Point mutations in a minibinder against ribosome maturation factor RimM

The target was ribosome maturation factor RimM from the Bacteroidota/Chlorobiota group, with the sequence: MAEEKDTYSIDECYELGKIIKPHGLKGEVSIFLDVDYPEDYEEMDSVLVHLNGELVDFDIEQIRILPNKPKTALVKLATIDKIEQTEDLIGALLYLPLDVLPELGEKEFYYHEVIGFEVMDKTLGFISTIDSVYSFTEGSLLVLEYKGKEVLIPINDETIAEVDREKKILHVNLPDGLLDVYLS

The starting minibinder had the sequence: SKKESIKKYLKQMRKFLQEAKQEARALKDDDDDDDDDDEYDEAAEQAERFEKEFENLFEKLDQ

Structure prediction before any mutation:
């Protein structure tokens, strides 16, 4: 049966970022791309905008990453041709369907993908589950709570040993004794 | 040694957090953008808090 209802629910999507502010007078807006690899989105041809509780699909006429601001792009949405039309869009969250994420290699993952994964250390076994990820242009940090302490793990080839998507386990390499220092 | 491995880890994290703070401050300085910077402010505050936490860890390690 064909689906007439058509729009995505938020549960079928991931948050891409948000619309920051108008740019110029002809309907362009700047957007923040809350993603690991903003350059992967330079050829994005549509985006879902969360307006009044619904995801509304807009075609993208042009998008370009700004070289002077991290994770920021200028976007021209189809049908939005004047600055006045952007007023209701400012601050709106942007989404993409989960099924358009590219597949990644064995040690690579999208940061939203691993929220809720178990973290396993080769020496200590299970440590905690991933609650949050803080992302910066230079890289990202996993944040775990272990026995009331916040433990930070940078995401790189030394700290991440394996991503097991089937079991939802992130295998990490922590220095022996690190957690004891946190707890002392 | 274990102590040296832990120190290497903490030094890398300190450098990362310092760079993250500098990034957040640079973005705030680029223009007169008063209406939508809350996400960068929160990230900068968290990076600073984590950096203080790491300094405490260095002190504990040297005991």

All structures and outcomes were computed predictions, and none was tested experimentally.

Design 1. The binder was mutated from A to K at position 43, in helix 2, where alanine had no stable contact with the target. Binding was expected to increase relative to the starting design. K43 lay against target Y134 and made backbone hydrogen bonds involving Y134 and S135, suggesting that a long side chain reached surface that alanine could not. This design became the incumbent, the best so far and the basis for further mutation.

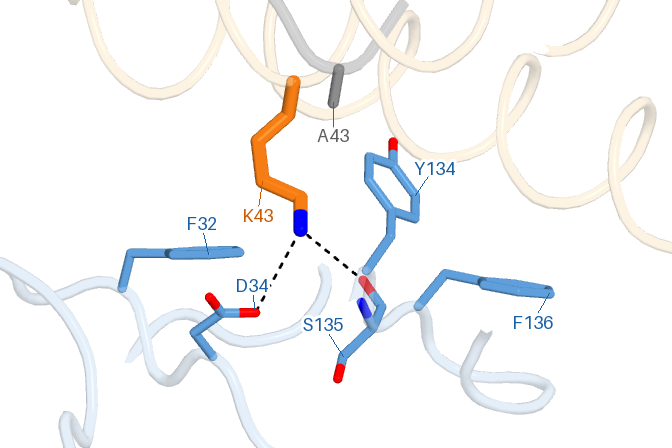
A to K at position 43 near target Y134 and S135, with the old side chain gray, the new one orange and target residues blue. Throughout, dashed lines are the polar contacts of just the one model drawn; some don't hold up in repeat predictions, and the text doesn't count them.

Design 2. L to P at position 61 replaced a leucine near the end of helix 2 that only grazed target V181. Predicted binding strength fell sharply, and the mutation was discarded. The binder could no longer be placed reliably on the target. Proline lacks the backbone amide hydrogen that a helix needs, so a distorted helix was a likelier cause than the loss of so slight a contact.

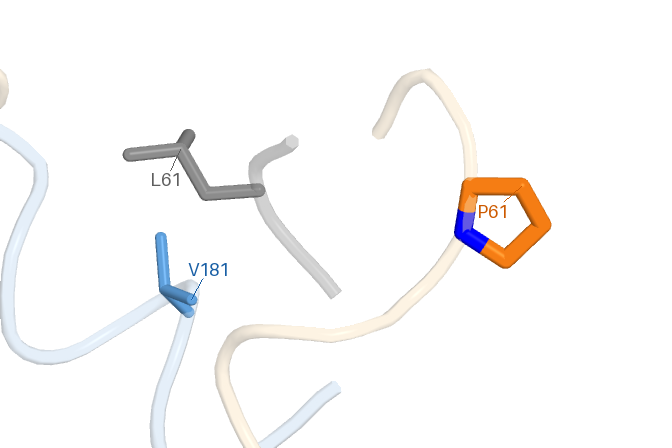
L to P at position 61, overlaid on the incumbent's pose beside target V181.

Design 3. Y to F at position 9 altered a helix 1 tyrosine that hydrogen bonded to the backbone of target L152 and rested against P154, L174, P175 and L178. Modelled binding was impaired relative to the incumbent, and tyrosine was retained. F9 kept the contacts with P154, P175 and L178 but lost L174 and the hydrogen bond. The hydroxyl probably anchored the ring within this largely nonpolar patch.

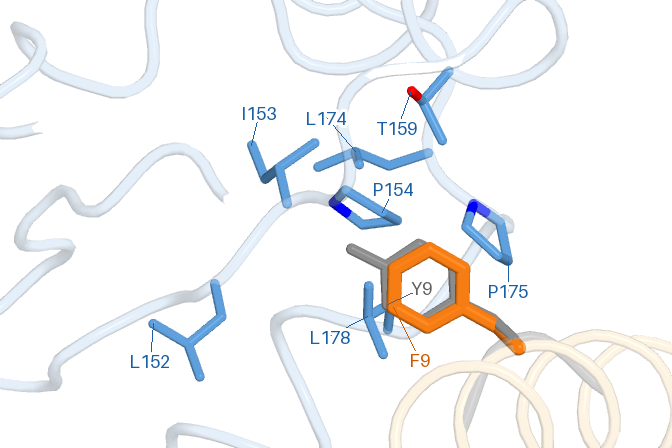
Y to F at position 9 among target L152, P154, L174, P175 and L178.

Design 4. I to A at position 6 shortened a helix 1 side chain that contacted target G177, L178 and V181. The variant was predicted to be a far weaker binder than the incumbent and was dropped. No dependable bound arrangement emerged, so its contacts could not be assessed. Alanine presumably lacked the bulk to cover the hydrophobic face of this target helix.

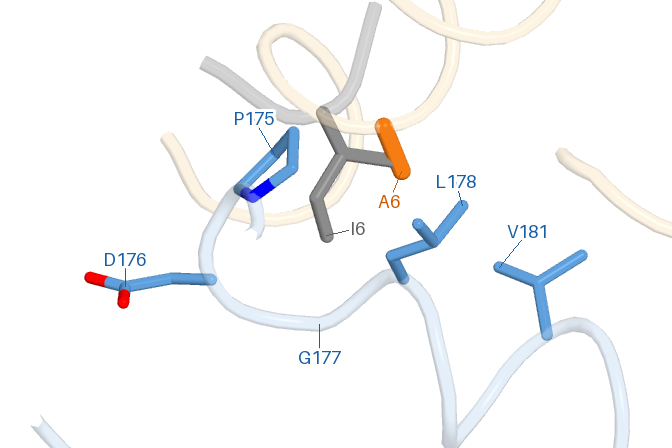
I to A at position 6 with target G177, L178 and V181.

Design 5. A to H at position 20 enlarged a helix 1 residue that sat against target Y134 and F136. Binding was expected to decrease, so alanine stayed. H20 touched F136 but not Y134, and binder Y40 lost its hydrogen bond to target T72. The larger, more polar ring probably fitted poorly where a methyl group had allowed close approach.

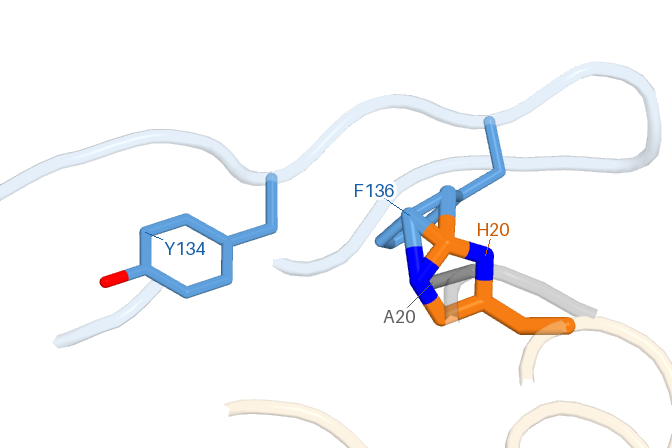
A to H at position 20 beside target Y134 and F136.

Design 6. L to I at position 57 reshaped a helix 2 side chain that met target V181 and Y182. Computed binding strength held roughly steady, and the incumbent stood. I57 kept only the contact with Y182. An equally large hydrophobic residue apparently served about as well despite its different branching.

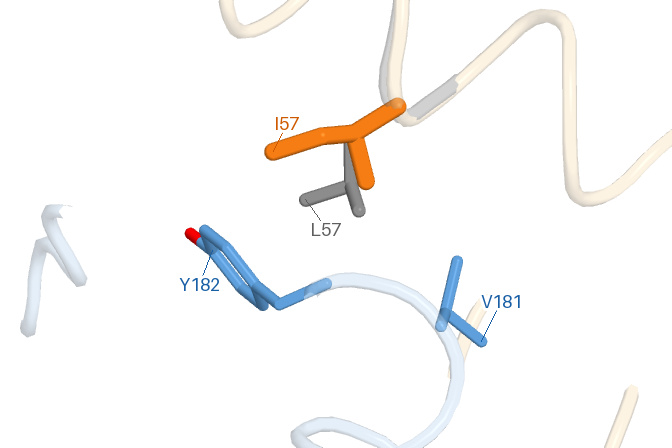
L to I at position 57 with target V181 and Y182.

Design 7. E to K at position 23 reversed the charge of a helix 1 residue that touched target F136 and T137 and hydrogen bonded to the side chain and backbone of T137. Predicted binding improved, and this design became the incumbent. K23 lay along target T137 and E138, forming a salt bridge with the latter, so a positive charge plausibly suited this acidic loop. Elsewhere, binder D31 paired with target K69, and binder Q46 and A47 reached target F136, while binder K43 and F50 lost contact with target Y134 and E150, respectively.

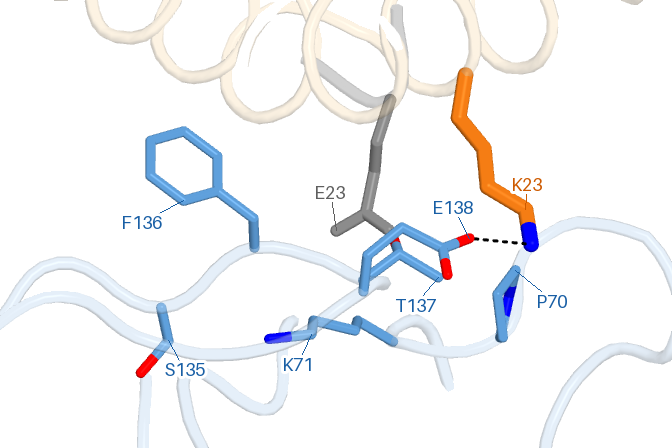
E to K at position 23 near target F136, T137 and E138.

Design 8. K to R at position 2 exchanged basic residues at the start of helix 1, where lysine touched target D176. The variant was predicted to bind much like the incumbent and was not adopted. R2 still met D176, as suited a conservative exchange. Salt bridges from binder D31 to target K69 and from binder D33 to target K21 disappeared, suggesting that they contributed little.

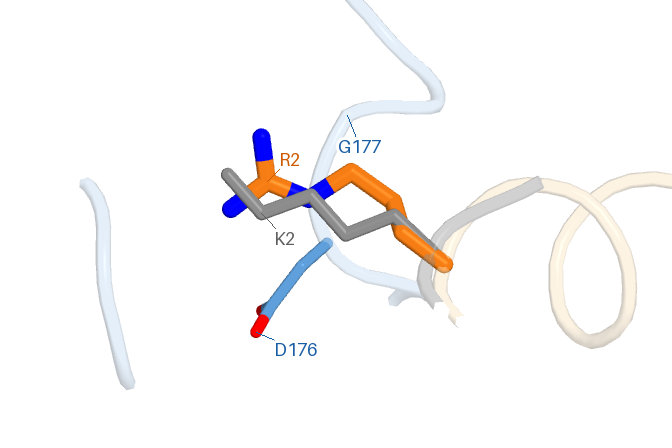
K to R at position 2 beside target D176 and G177.

Design 9. R to L at position 49 replaced a helix 2 arginine that formed a salt bridge with target E150. Binding was expected to stay level, and arginine was kept. L49 made no lasting target contact, and binder Q46 parted from target F136. The ion pair may have been worth little, as is common when water competes for the charges.

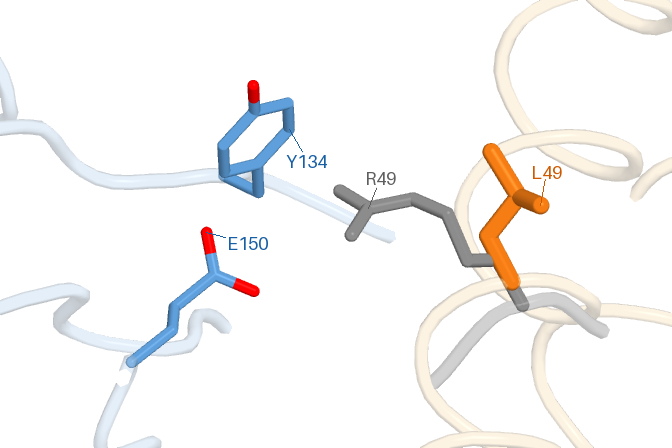
R to L at position 49 with target Y134 and E150.

Design 10. L to A at position 57 trimmed the helix 2 leucine lying against target V181 and Y182. Modelled binding strength dropped steeply, and the mutation was rejected. A57 only brushed V181, and binder K60 lost its contact and hydrogen bond with target S184. Since isoleucine had been tolerated, hydrophobic bulk here probably helped to seat the end of helix 2.

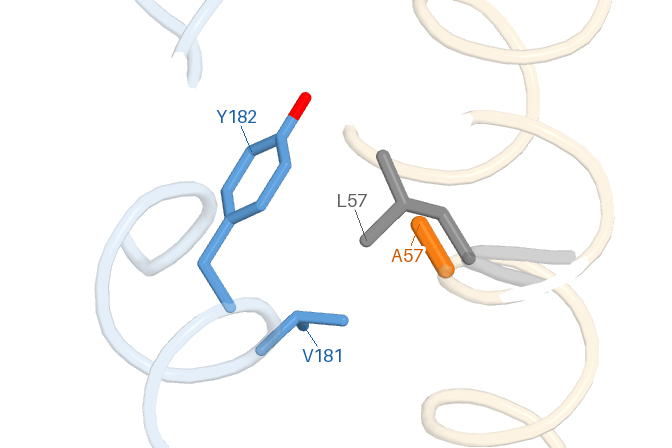
L to A at position 57 beside target V181 and Y182.

Design 11. Y to F at position 9 was applied to the incumbent that now carried K23. The tyrosine still bonded to the backbone of target L152 and touched P154, L174, P175 and L178. Computed binding was again impaired, and tyrosine remained. F9 lost the hydrogen bond and L174 as before, strengthening the inference that the hydroxyl mattered.

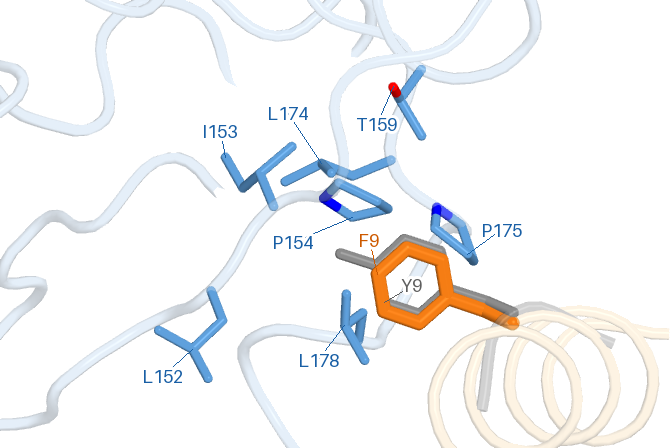
Y to F at position 9 with target L152, P154, L174, P175 and L178.

Design 12. S to E at position 5 added a negative charge to helix 1, where serine made only glancing contact with target P175. The variant was predicted to bind about as well as the incumbent, which was kept. E5 likewise only skimmed P175, so the position probably lay too near the edge of the interface to matter much.

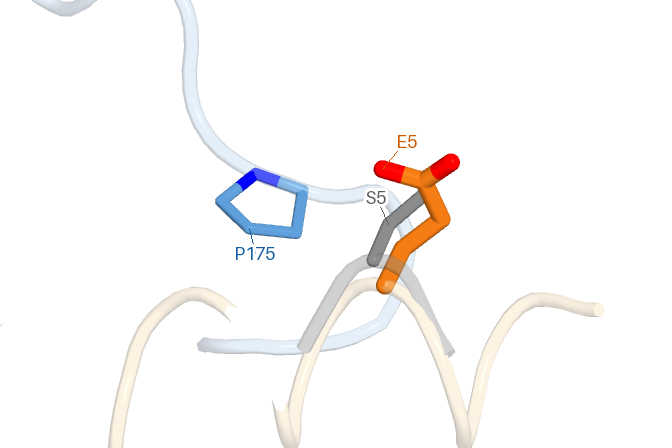
S to E at position 5 near target P175.

Design 13. F to V at position 54 put a smaller residue in helix 2, where phenylalanine leaned on target L152. Binding was expected to increase, and this design became the incumbent. V54 scarcely reached L152, but binder F16 gained contact with target S140, and binder F50 with target V143. Removing the bulky ring may have let these other aromatic residues settle more closely against the target's strands.

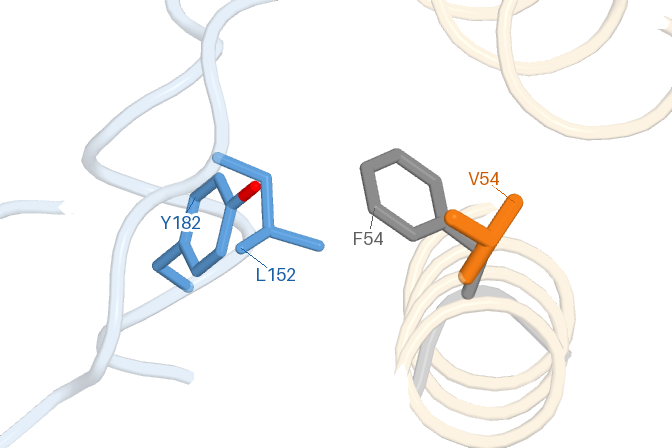
F to V at position 54 with target L152 and Y182.

Design 14. K to M at position 43 removed the charge from a helix 2 residue that by then touched target F32 and F136, formed a salt bridge with D34 and hydrogen bonded to the S135 backbone. Predicted binding strength persisted, and lysine was retained. M43 lacked the polar interactions but contacted target F32, K71, F136 and T137, while binder E19 and K23 lost touch with target E138 and T137, respectively. Together with design 1, this suggested that length mattered more here than charge.

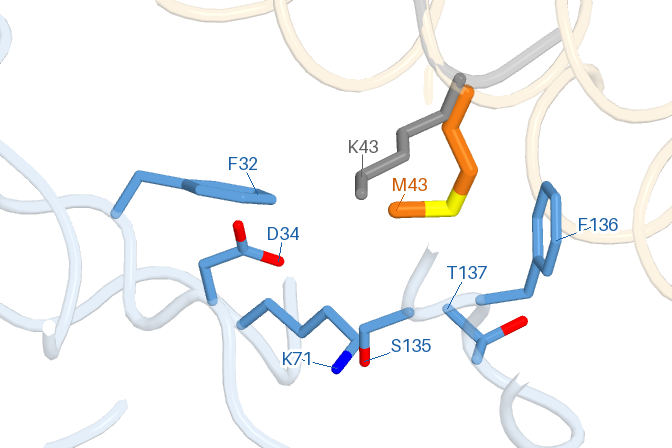
K to M at position 43 among target F32, D34, K71, F136 and T137.

Design 15. M to T at position 13 placed a shorter, more polar residue in helix 1, where methionine contacted target L141, L152 and P154. Modelled binding improved, making this design the incumbent. T13 touched only L141. Binder K8 gained a salt bridge with target E158, and binder F16 and L17 reached target Y134 and L141, respectively. Binder I6 lost target V181, and binder F16 and Q46 lost target F136. The smaller residue may have let helix 1 reseat, although these mixed changes did not clearly explain the gain.

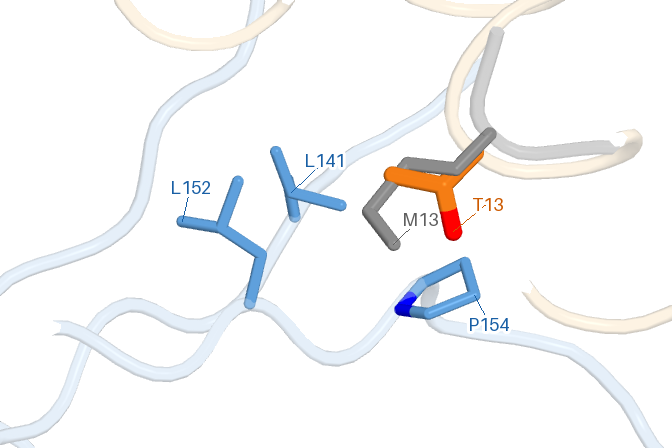
M to T at position 13 with target L141, L152 and P154.

Design 16. E to L at position 39 replaced a helix 2 glutamate that formed a salt bridge with target K18 and touched F32. The variant was predicted to bind no differently from the incumbent and was set aside. L39 only grazed K18. Binder E53 gained contact with target E150, whereas binder Y40 lost its hydrogen bond to target T72 and binder K43 its salt bridge to target D34. These polar links appeared dispensable.

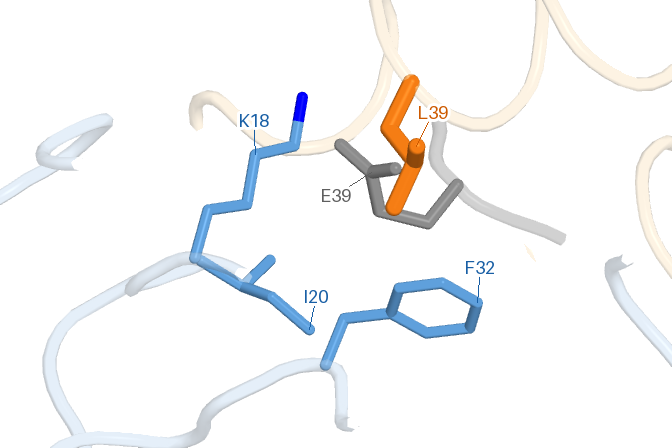
E to L at position 39 near target K18, I20 and F32.

Design 17. L to A at position 57 was applied to the incumbent that now included T13 and V54, where the leucine still met target V181 and Y182. Binding was expected to decrease, though less severely than in design 10, and leucine stayed. A57 kept only Y182. Binder I6 gained target P175 and V181, binder E53 replaced F50 against target E150, and binder K43 lost target Y134. The new contacts perhaps partly offset the missing bulk.

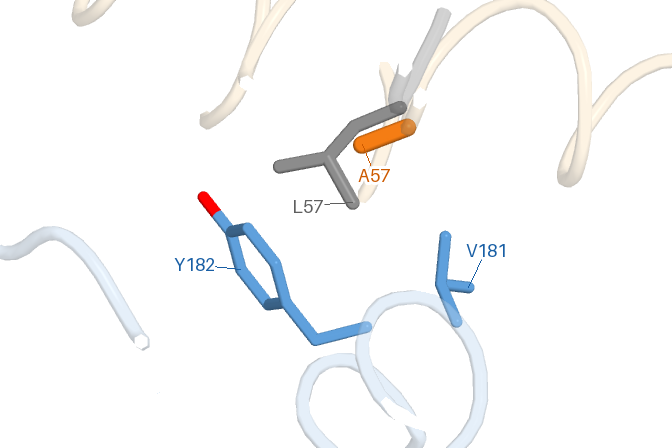
L to A at position 57 near target V181 and Y182.

Design 18. F to L at position 50 removed a helix 2 aromatic ring that spanned target Y134, V143, E150 and L152. Computed binding strength was essentially unchanged, and the incumbent stood. L50 retained Y134 and L152, while binder I6 gained target P175 and V181 and binder T13 gained target L152. Leucine apparently covered enough of this surface, possibly helped by the added helix 1 contacts.

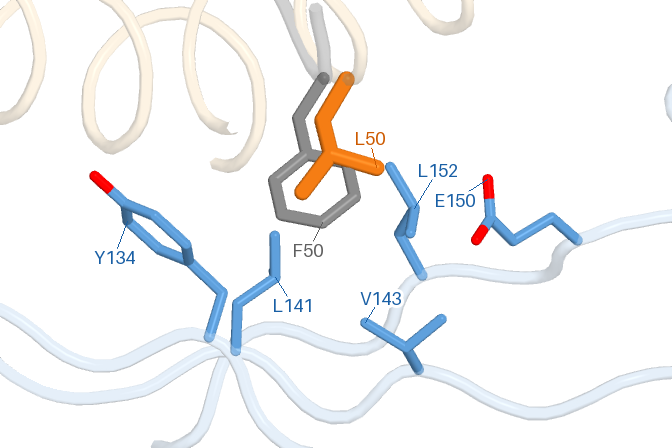
F to L at position 50 with target Y134, V143, E150 and L152.

The best design overall was design 15, which combined A to K at position 43, E to K at position 23, F to V at position 54 and M to T at position 13. It was predicted to bind far better than the starting design, and its interface was modelled with confidence.

Its sequence was: SKKESIKKYLKQTRKFLQEAKQKARALKDDDDDDDDDDEYDEKAEQAERFEKEVENLFEKLDQ

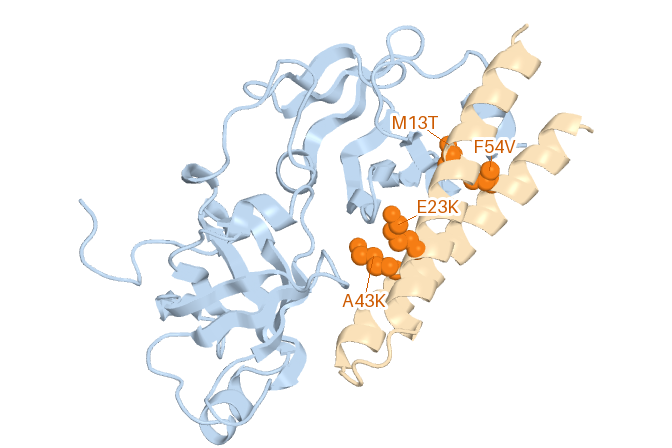
The final complex, with the target pale blue, the binder pale orange and the side chains that differ from the start as orange spheres.

The predictions favored a binder with large aliphatic residues against the target helix bearing L178, V181 and Y182: isoleucine at position 6, and leucine or isoleucine at position 57. They also favored tyrosine at position 9, whose hydroxyl could reach the backbone of target L152. Around target Y134 and F136, they preferred a small residue at binder position 20 and a long one, charged or not, at position 43. Position 50 accepted either phenylalanine or leucine against target Y134 and L152. Lysine was preferred to glutamate at position 23, although in the final complex it touched only target F136, so its salt bridge to E138 was not a lasting feature.

More bulk was not always favored, since threonine at binder position 13 and valine at position 54 outperformed larger residues near target L152. The mutations tried at positions 2, 5, 39 and 49 made little predicted difference, even when they removed salt bridges. The predictions argued against alanine at position 6 or 57, loss of the hydroxyl at position 9, histidine at position 20 and proline within helix 2 at position 61.